# Mutating an antibody Fv against a molybdopterin synthase sulfur carrier subunit

The target is the molybdopterin synthase sulfur carrier subunit from Acidimicrobiales.

Target sequence: MPRLLFFAAAREAAGLGAMDVTATTVSEAIGEAVARLPDSFGMVLPSCRVWLNGEPTDGHERCGEADEIAFIPPVSGGSL

Starting Fv, with heavy and light chains each numbered sequentially: VH: EVQLVQSGPELKKPGASVKVSCKASGYNIADFVMNWVRQAPGQGLEWMGWIYGDYDVTTYADDFKGRFVFSLDTSVSTAYLQISSLKAEDTAVYYCERINDDNNWGQGTLVTVSS VL: DIQVTQSPSSLSASVGDRVTITCITSTDVDKYLNWYQQKPGKVPKLLISGADTLHPGVPSRFSGSGSGTDFTLTISSLQPEDVATYYCLQYYSILFTFGQGTKVEIK

Computed backbone of the complex, before any changes:
């Protein structure tokens, strides 16, 4: 099962740091999370970057048991 | 104040098509999962599948793959269920339902398929 | 698909009785199980989310418990307005599953 990881404001909105999903595409995995998690997650999600295995994704990729999908909210400030 | 208002009852002959609408208010329809649920006369609730607009994804239970199509029109805040090649066994009340904290059900749409 | 078996199929109880309804899932669904009430001729409504969280506006005589595969809805003191069919729904997997329902009647 793919594993979702939630950071910072996304972790607060989801109410947990990680969860497993049953989906076989990234976009299905996101829908699965939105259905299971509190409304606060669905509200913060549009501002998040979504990464598949450390790489940006638009949701079309397939995913499986070894894959990690990270939800990274925007950071304020510049690079250090 | 989430509200889901569905289209009125339909009487159809076998082989026809029907399109049930579910108009949402009080939230952005694309941001949350919308379930479709069937209830045949005198029977229990049957989950048909869901649609999630932000990533253009739909999921159907096995019994609903093929003739049943979910769609969204976000410009009019409306979800649709289209059923093609109607059969007598499709006679049921069809509900739209938003899952999660602001859960709400449409009032249901009776579709009757009879010769 | 995850199978959900609800029991009993129906029950009849007196006003004031404690009523319990169970749902058993074929695989572990964590706490991702909802309970719904459908009164005769009405649309369903959510009672309990996430196995044990009472939905706002639902009377406190309703409670939910369980995790994994075994779940219980309890009505601590049955009232006449609780005559309804009760359903559980698992939403752990991408394919959701309703239980078959439990019809509750007053003796």
């Amino acid at each position: 099962m793919p594993r979702l990881l939630f950071f910072a404001a996304a972790r607060e909105a989801a109410g947990l740091g990680a969860m497993d999903v049953t989906a076989t595409t990234v976009s299905e995995a996101i829908g699965e999370a939105v259905a299971r998690l509190p409304d606060s997650f669905g509200m913060v999600l549009p501002s998040c970057r979504v990464w598949l295995n450390g790489e940006p994704t638009d949701g079309h990729e397939r995913c499986g048991e070894a894959d990690e999908i990270a939800f990274i909210p925007p950071v304020s400030g510049g690079s250090l | 104040e989430v509200q889901l208002v569905q289209s009125g009852p339909e009487l159809k002959k076998p082989g026809a098509s029907v399109k049930v609408s579910c108009k949402a208010s009080g939230y952005n329809i694309a941001d949350f999962v919308m379930n479709w649920v069937r209830q045949a006369p005198g029977q229990g609730l049957e989950w048909m599948g869901w649609i999630y607009g932000d990533y253009d994804v739909t999921t159907y239970a096995d019994d609903f793959k093929g003739r049943f199509v979910f769609s969204l029109d976000t410009s009019v805040s409306t979800a649709y269920l289209q059923i093609s090649s109607l059969k007598a066994e499709d006679t049921a009340v069809y509900y739209c339902e938003r899952i999660n904290d602001d859960n709400n059900w449409g009032q249901g749409t009776l579709v009757t398929v009879s010769s | 698909d995850i199978q959900v078996t609800q029991s009993p199929s129906s029950l009849s109880a007196s006003v004031g009785d404690r009523v319990t309804i169970t749902c058993i899932t074929s695989t572990d669904v964590d706490k991702y199980l909802n309970w719904y009430q459908q009164k005769p001729g009405k649309v369903p409504k959510l009672l309990i989310s996430g196995a044990d969280t009472l939905h706002p506006g639902v009377p406190s005589r309703f409670s939910g418990s369980g995790s994994g595969t075994d779940f219980t809805l309890t009505i601590s003191s049955l009232q006449p307005e609780d005559v309804a069919t009760y359903y559980c729904l698992q939403y752990y997997s991408i394919l959701f599953t309703f239980g078959q329902g439990t019809k509750v009647e007053i003796k």

All structures and outcomes here are computed predictions rather than measurements, and real binding may differ.

## Step 1: heavy W to Q at position 50, R to Y at position 98

Mutating heavy W to Q at position 50 and R to Y at position 98 makes predicted binding far weaker than in the starting design. In CDR-H2, W50 lies against target G31, where the lack of a side chain leaves room for a broad ring. In CDR-H3, R98 forms a salt bridge with target D39. The variant cannot be placed reliably, and losing either the ring or the charge could be responsible.

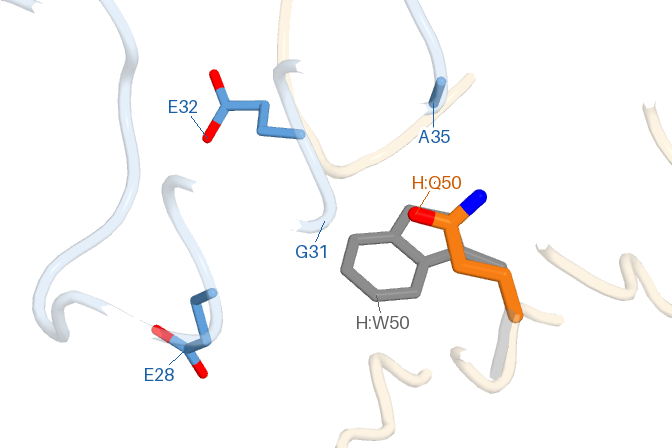
Heavy W to Q at position 50, overlaid on the earlier pose, with the old side chain gray, the new one orange and target E28, G31, E32 and A35 blue. Here and below, any dashes link polar atoms that lie close in one sampled model; the text counts only contacts that most of the models share.

## Step 2: heavy D to P at position 101

With heavy D to P at position 101, predicted binding is much weaker. This CDR-H3 aspartate sits close to target D39 despite their like charges, making hydrogen bonds that involve both residues' backbones. Proline removes the repulsion, but it lacks an amide hydrogen and restricts the loop, which may explain why no dependable complex emerges.

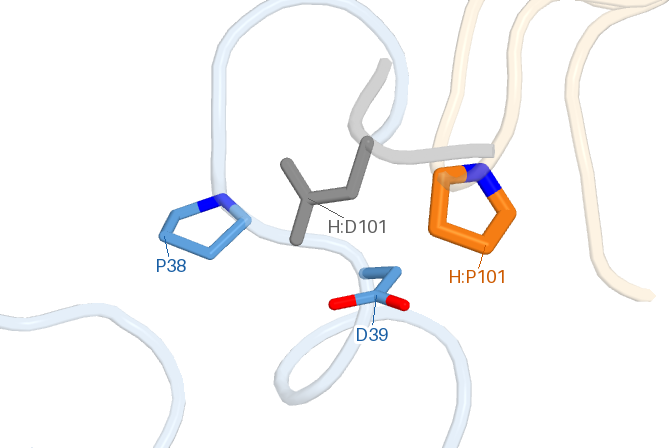
Heavy D to P at position 101, beside target P38 and D39.

## Step 3: light Y to D at position 32

Light Y to D at position 32 sharply weakens predicted binding. The CDR-L1 tyrosine rests against target R36. An aspartate might seem a natural partner for arginine, yet the variant's placement is uncertain. A broad aromatic face probably suits this arginine better than a short acidic side chain.

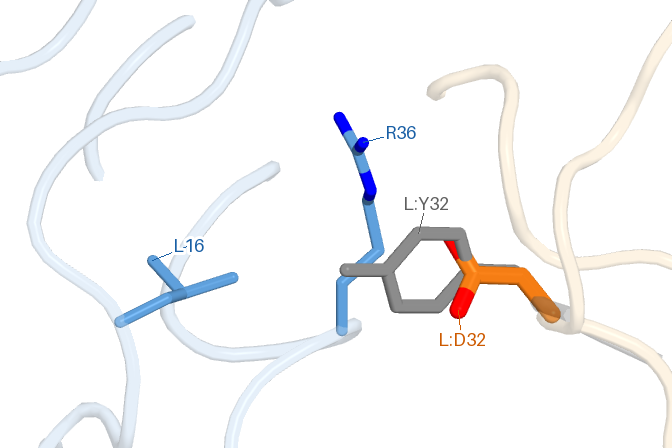
Light Y to D at position 32, overlaid on the earlier pose near target L16 and R36.

## Step 4: heavy R to Y at position 98, light Y to R at position 32

Predicted binding is far weaker when heavy R to Y at position 98 accompanies light Y to R at position 32. Target D39 loses its salt-bridge partner, and a positive charge replaces a ring beside target R36. Both changes look electrostatically unfavorable, though no reliable structure confirms this.

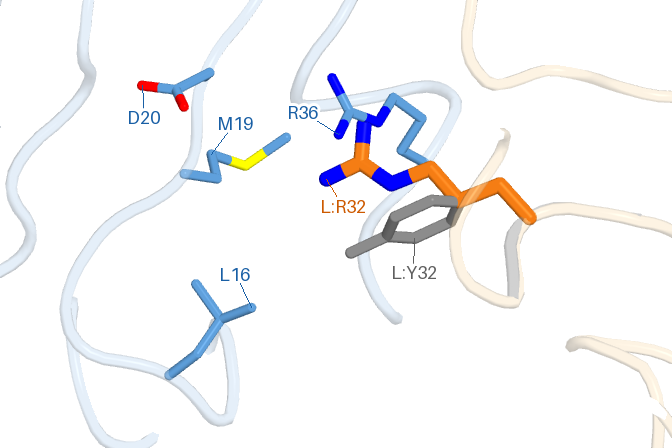
Light Y to R at position 32, overlaid on the earlier pose near target L16, M19, D20 and R36.

## Step 5: heavy V to I at position 57, light Y to L at position 32

Heavy V to I at position 57 with light Y to L at position 32 gives much weaker predicted binding. V57, in CDR-H2, touches target S27 and E28, while the new contacts are unresolved. Isoleucine could crowd that spot, but the loss of the ring beside target R36 is shared with steps 3 and 4 and may be enough by itself.

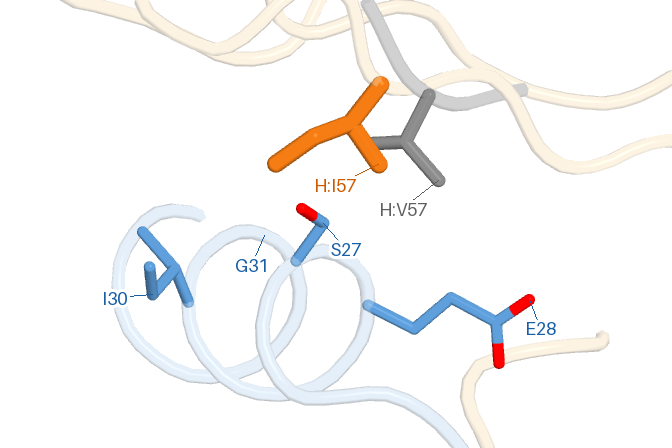
Heavy V to I at position 57, with target S27, E28, I30 and G31.

## Step 6: heavy V to L at position 57, D to S at position 101

Combining heavy V to L at position 57 with D to S at position 101 greatly weakens predicted binding. Leucine changes the shape offered to target S27 and E28, and serine may fail to sustain the hydrogen bonding to target D39. With no trustworthy complex, the effects cannot be separated, but removing the like charge again brings no net gain.

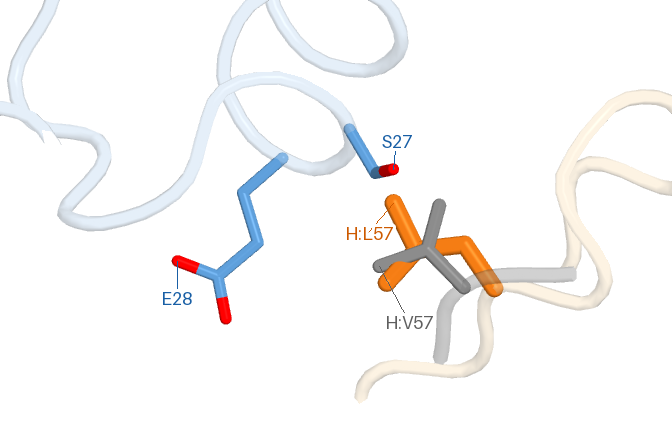
Heavy V to L at position 57, next to target S27 and E28.

## Step 7: heavy W to Q at position 50, Y to L at position 52

After heavy W to Q at position 50 and Y to L at position 52, predicted binding is far weaker. Both original CDR-H2 rings cover target G31, and Y52 also reaches target I30 and V34. The variant finds no convincing position, plausibly because smaller side chains cannot cover this face of the helix.

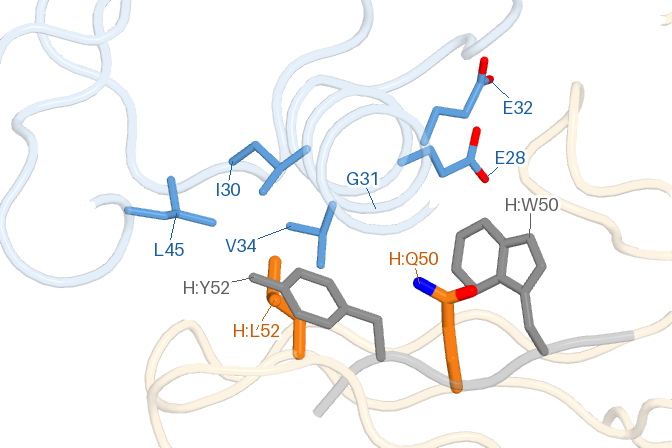
Heavy W to Q at position 50 and Y to L at position 52, with target E28, I30, G31, E32, V34 and L45.

## Step 8: light I to T at position 94

With light I to T at position 94, predicted binding is stronger. The CDR-L3 isoleucine touches target E28 and makes a backbone hydrogen bond to target T22. Threonine keeps both contacts and adds side-chain and backbone hydrogen bonds to target E32, while heavy Y52 gains contact with target L45. A small branched residue with a hydroxyl probably suits this acidic patch better than a purely hydrocarbon one. This variant replaces the start as the working design.

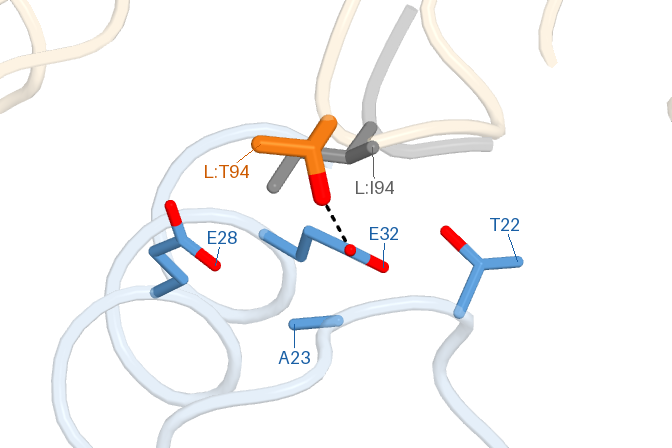
Light I to T at position 94, among target T22, A23, E28 and E32.

## Step 9: heavy D to N at position 31, light F to Y at position 96

Heavy D to N at position 31 with light F to Y at position 96 strengthens predicted binding. In CDR-H1, N31 grazes target V34, G42 and P46 as the aspartate does, and now M43 too. In CDR-L3, either ring only brushes target A35. These faint contacts do not explain the gain, and both mutations are carried forward.

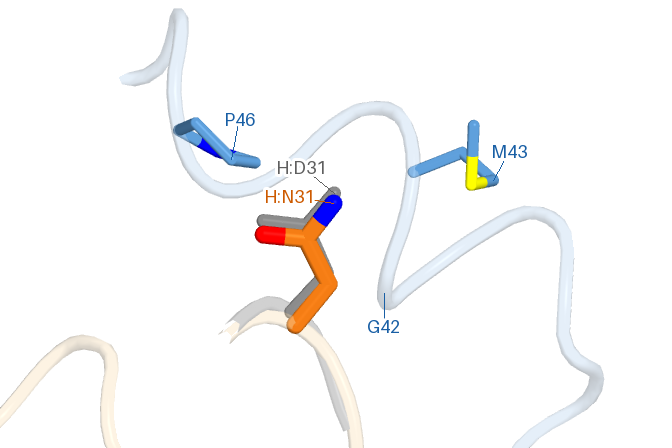
Heavy D to N at position 31, near target G42, M43 and P46.

## Step 10: heavy V to E at position 33, light Y to N at position 32

Predicted binding becomes much weaker with heavy V to E at position 33 and light Y to N at position 32. V33, in CDR-H1, fits against target G31, V34 and A35, a nonpolar surface where burying glutamate would probably be costly. Asparagine also removes a ring from beside target R36. Either could account for the lack of a well-defined complex.

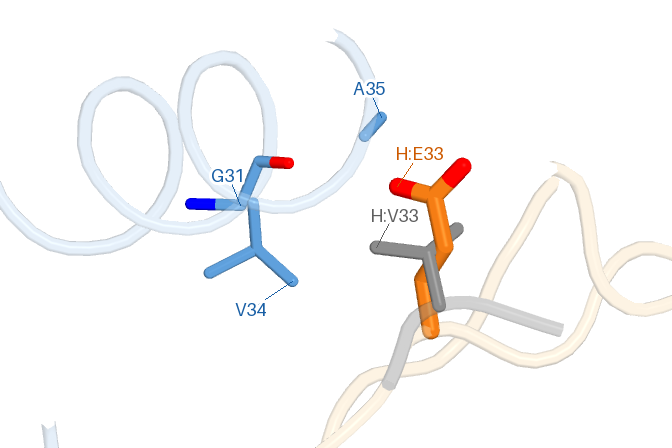
Heavy V to E at position 33, overlaid on the earlier pose near target G31, V34 and A35.

## Step 11: heavy Y to L at position 55, light T to A at position 94

Pairing heavy Y to L at position 55 with light T to A at position 94 leaves predicted binding far weaker. Y55, in CDR-H2, spans target S27 and I30 on the helix and D58 in a loop. Leucine has less reach, and alanine lacks the hydroxyl that bonds to target E32. Both explanations are tentative, since the new arrangement is uncertain.

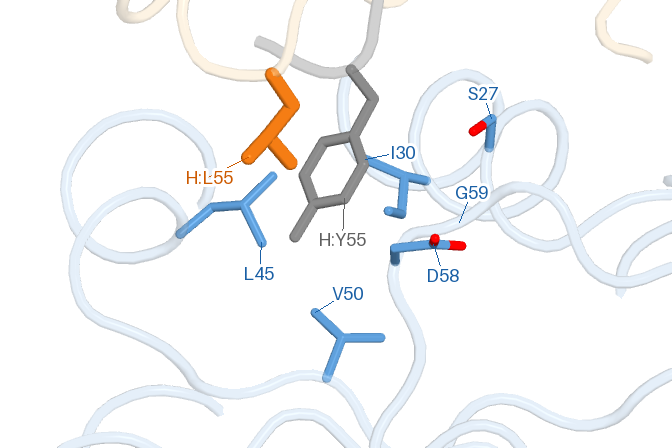
Heavy Y to L at position 55, with target S27, I30, L45, V50, D58 and G59.

## Step 12: light T to V at position 94, Y to D at position 96

Light T to V at position 94 and Y to D at position 96 together weaken predicted binding greatly. Valine keeps threonine's shape but cannot make its side-chain hydrogen bond to target E32. Aspartate replaces the ring near target A35 and brings negative charge toward an already acidic helix. No reliable structure shows which matters more.

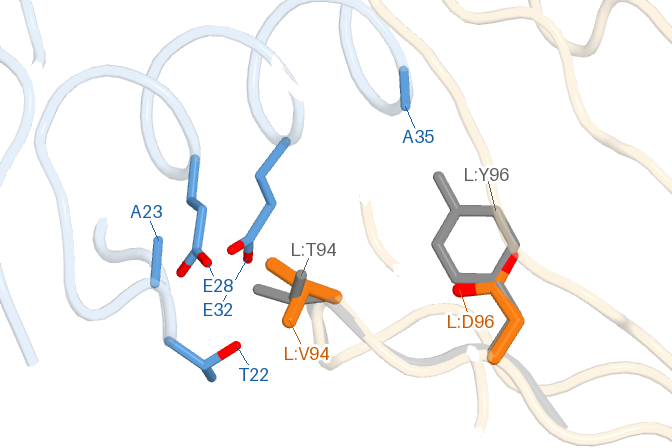
Light T to V at position 94 and Y to D at position 96, with target T22, A23, E28, E32 and A35.

## Step 13: heavy I to P at position 99

Predicted binding is weaker with heavy I to P at position 99. The CDR-H3 isoleucine sits against target A35, whereas proline only skims A35 and D39. Heavy V33 also loses contact with target V34, and light Y92 its packing against target R36, suggesting that proline shifts the fit beyond its own site.

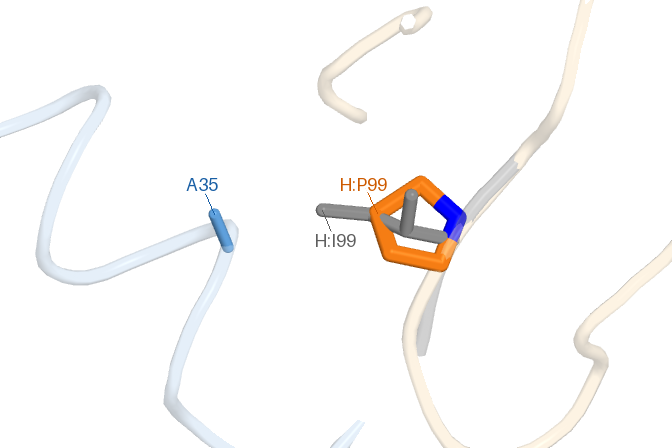
Heavy I to P at position 99, beside target A35.

## Step 14: heavy I to F at position 99, D to K at position 102

Heavy I to F at position 99 with D to K at position 102 yields stronger predicted binding. Phenylalanine preserves the contact with target A35. Further along CDR-H3, D102 has a backbone hydrogen bond to target D39 but places a like charge nearby, whereas K102 simply lies against D39, with no salt bridge evident.

Light T94 gains contact with target A23. Heavy V33 loses target G31 and V34, and heavy N100 loses its hydrogen bond to the V34 backbone. Reduced repulsion, the larger ring or both may outweigh these losses. Both mutations enter the working design.

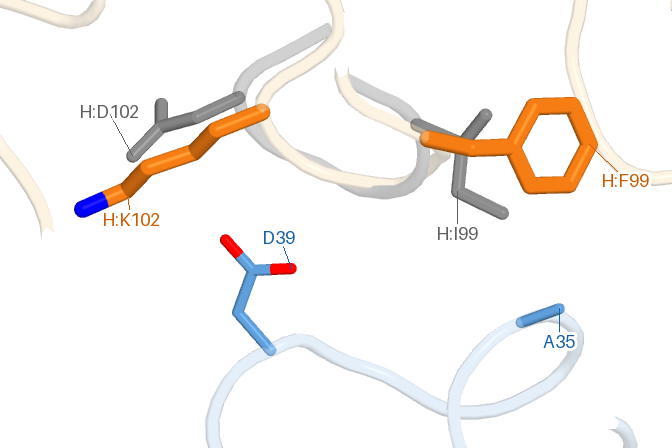
Heavy I to F at position 99 and D to K at position 102, with target A35 and D39.

## Step 15: heavy T to A at position 59

Mutating heavy T to A at position 59 makes predicted binding far weaker. The CDR-H2 threonine only grazes target E28, and alanine has no consistent contact. Heavy F32, Y52 and Y55 lose target G42, G31 and S27, respectively. Other contacts appear, including a renewed hydrogen bond from light T94 to target E32. T59 may help position its loop, since its own contact does not explain so large an effect.

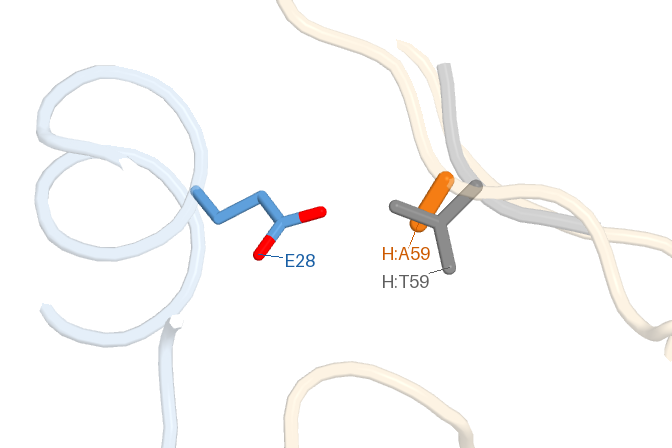
Heavy T to A at position 59, near target E28.

## Step 16: heavy N to L at position 31, F to H at position 32

Heavy N to L at position 31 and F to H at position 32 give weaker predicted binding. Leucine makes firmer contact with target P46. Histidine, however, trades phenylalanine's spread across target D39, G42 and M43 for a hydrogen bond to D39. Light Y92 also loses its backbone hydrogen bond to target R36, although heavy V33 and Y52 regain target V34 and L45. The broad CDR-H1 ring contact may be worth more than these gains.

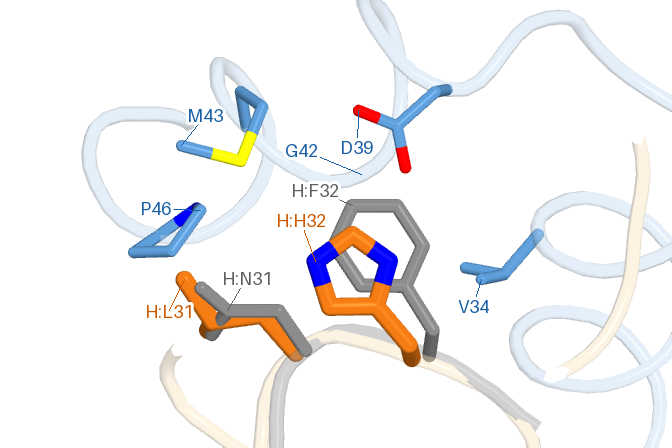
Heavy N to L at position 31 and F to H at position 32, with target V34, D39, G42, M43 and P46.

## Step 17: heavy F to Y at position 99, light Y to K at position 92

With heavy F to Y at position 99 and light Y to K at position 92, predicted binding is much weaker. Heavy F99 meets target A35, where an added hydroxyl may lack a partner. Light Y92, in CDR-L3, touches target T22 and makes a backbone hydrogen bond to target R36, whose charge could repel lysine. The variant's placement is too uncertain to test either idea.

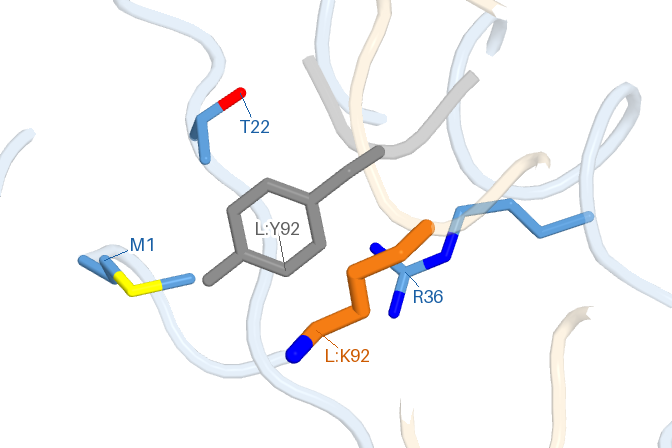
Light Y to K at position 92, with target M1, T22 and R36.

## The final design and what the target favors

The best design is the working design from step 14, with far stronger predicted binding than the start and a confidently modelled interface. Its new residues are heavy N31, F99 and K102 and light T94 and Y96.

Final sequence: VH: EVQLVQSGPELKKPGASVKVSCKASGYNIANFVMNWVRQAPGQGLEWMGWIYGDYDVTTYADDFKGRFVFSLDTSVSTAYLQISSLKAEDTAVYYCERFNDKNNWGQGTLVTVSS VL: DIQVTQSPSSLSASVGDRVTITCITSTDVDKYLNWYQQKPGKVPKLLISGADTLHPGVPSRFSGSGSGTDFTLTISSLQPEDVATYYCLQYYSTLYTFGQGTKVEIK

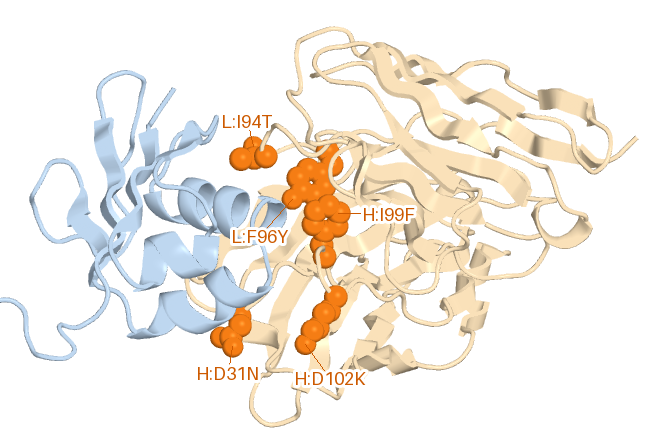
The final complex, with the target pale blue, the binder pale orange and side chains that differ from the start as orange spheres.

The predictions favor aromatic cover of the target's helices: heavy W50, Y52 and Y55 around target I30 and G31, heavy F32 over target G42 and M43, and light Y32, Y91 and Y92 around target R36. Target A35 suits a bulky nonpolar residue at heavy position 99. Target D39 is held by heavy R98, D101 and K102, combining positive charge with hydrogen bonding. Threonine is preferred at light position 94, the only gain isolated by a single mutation, although its bond to target E32 does not persist in the final model.

The predictions argue against proline at heavy positions 99 and 101, trimming heavy T59, and removing the ring at light position 32. Paired mutations suggest, less directly, keeping the CDR-H2 rings and heavy R98, and avoiding acids near target A35 or positive charges near target R36.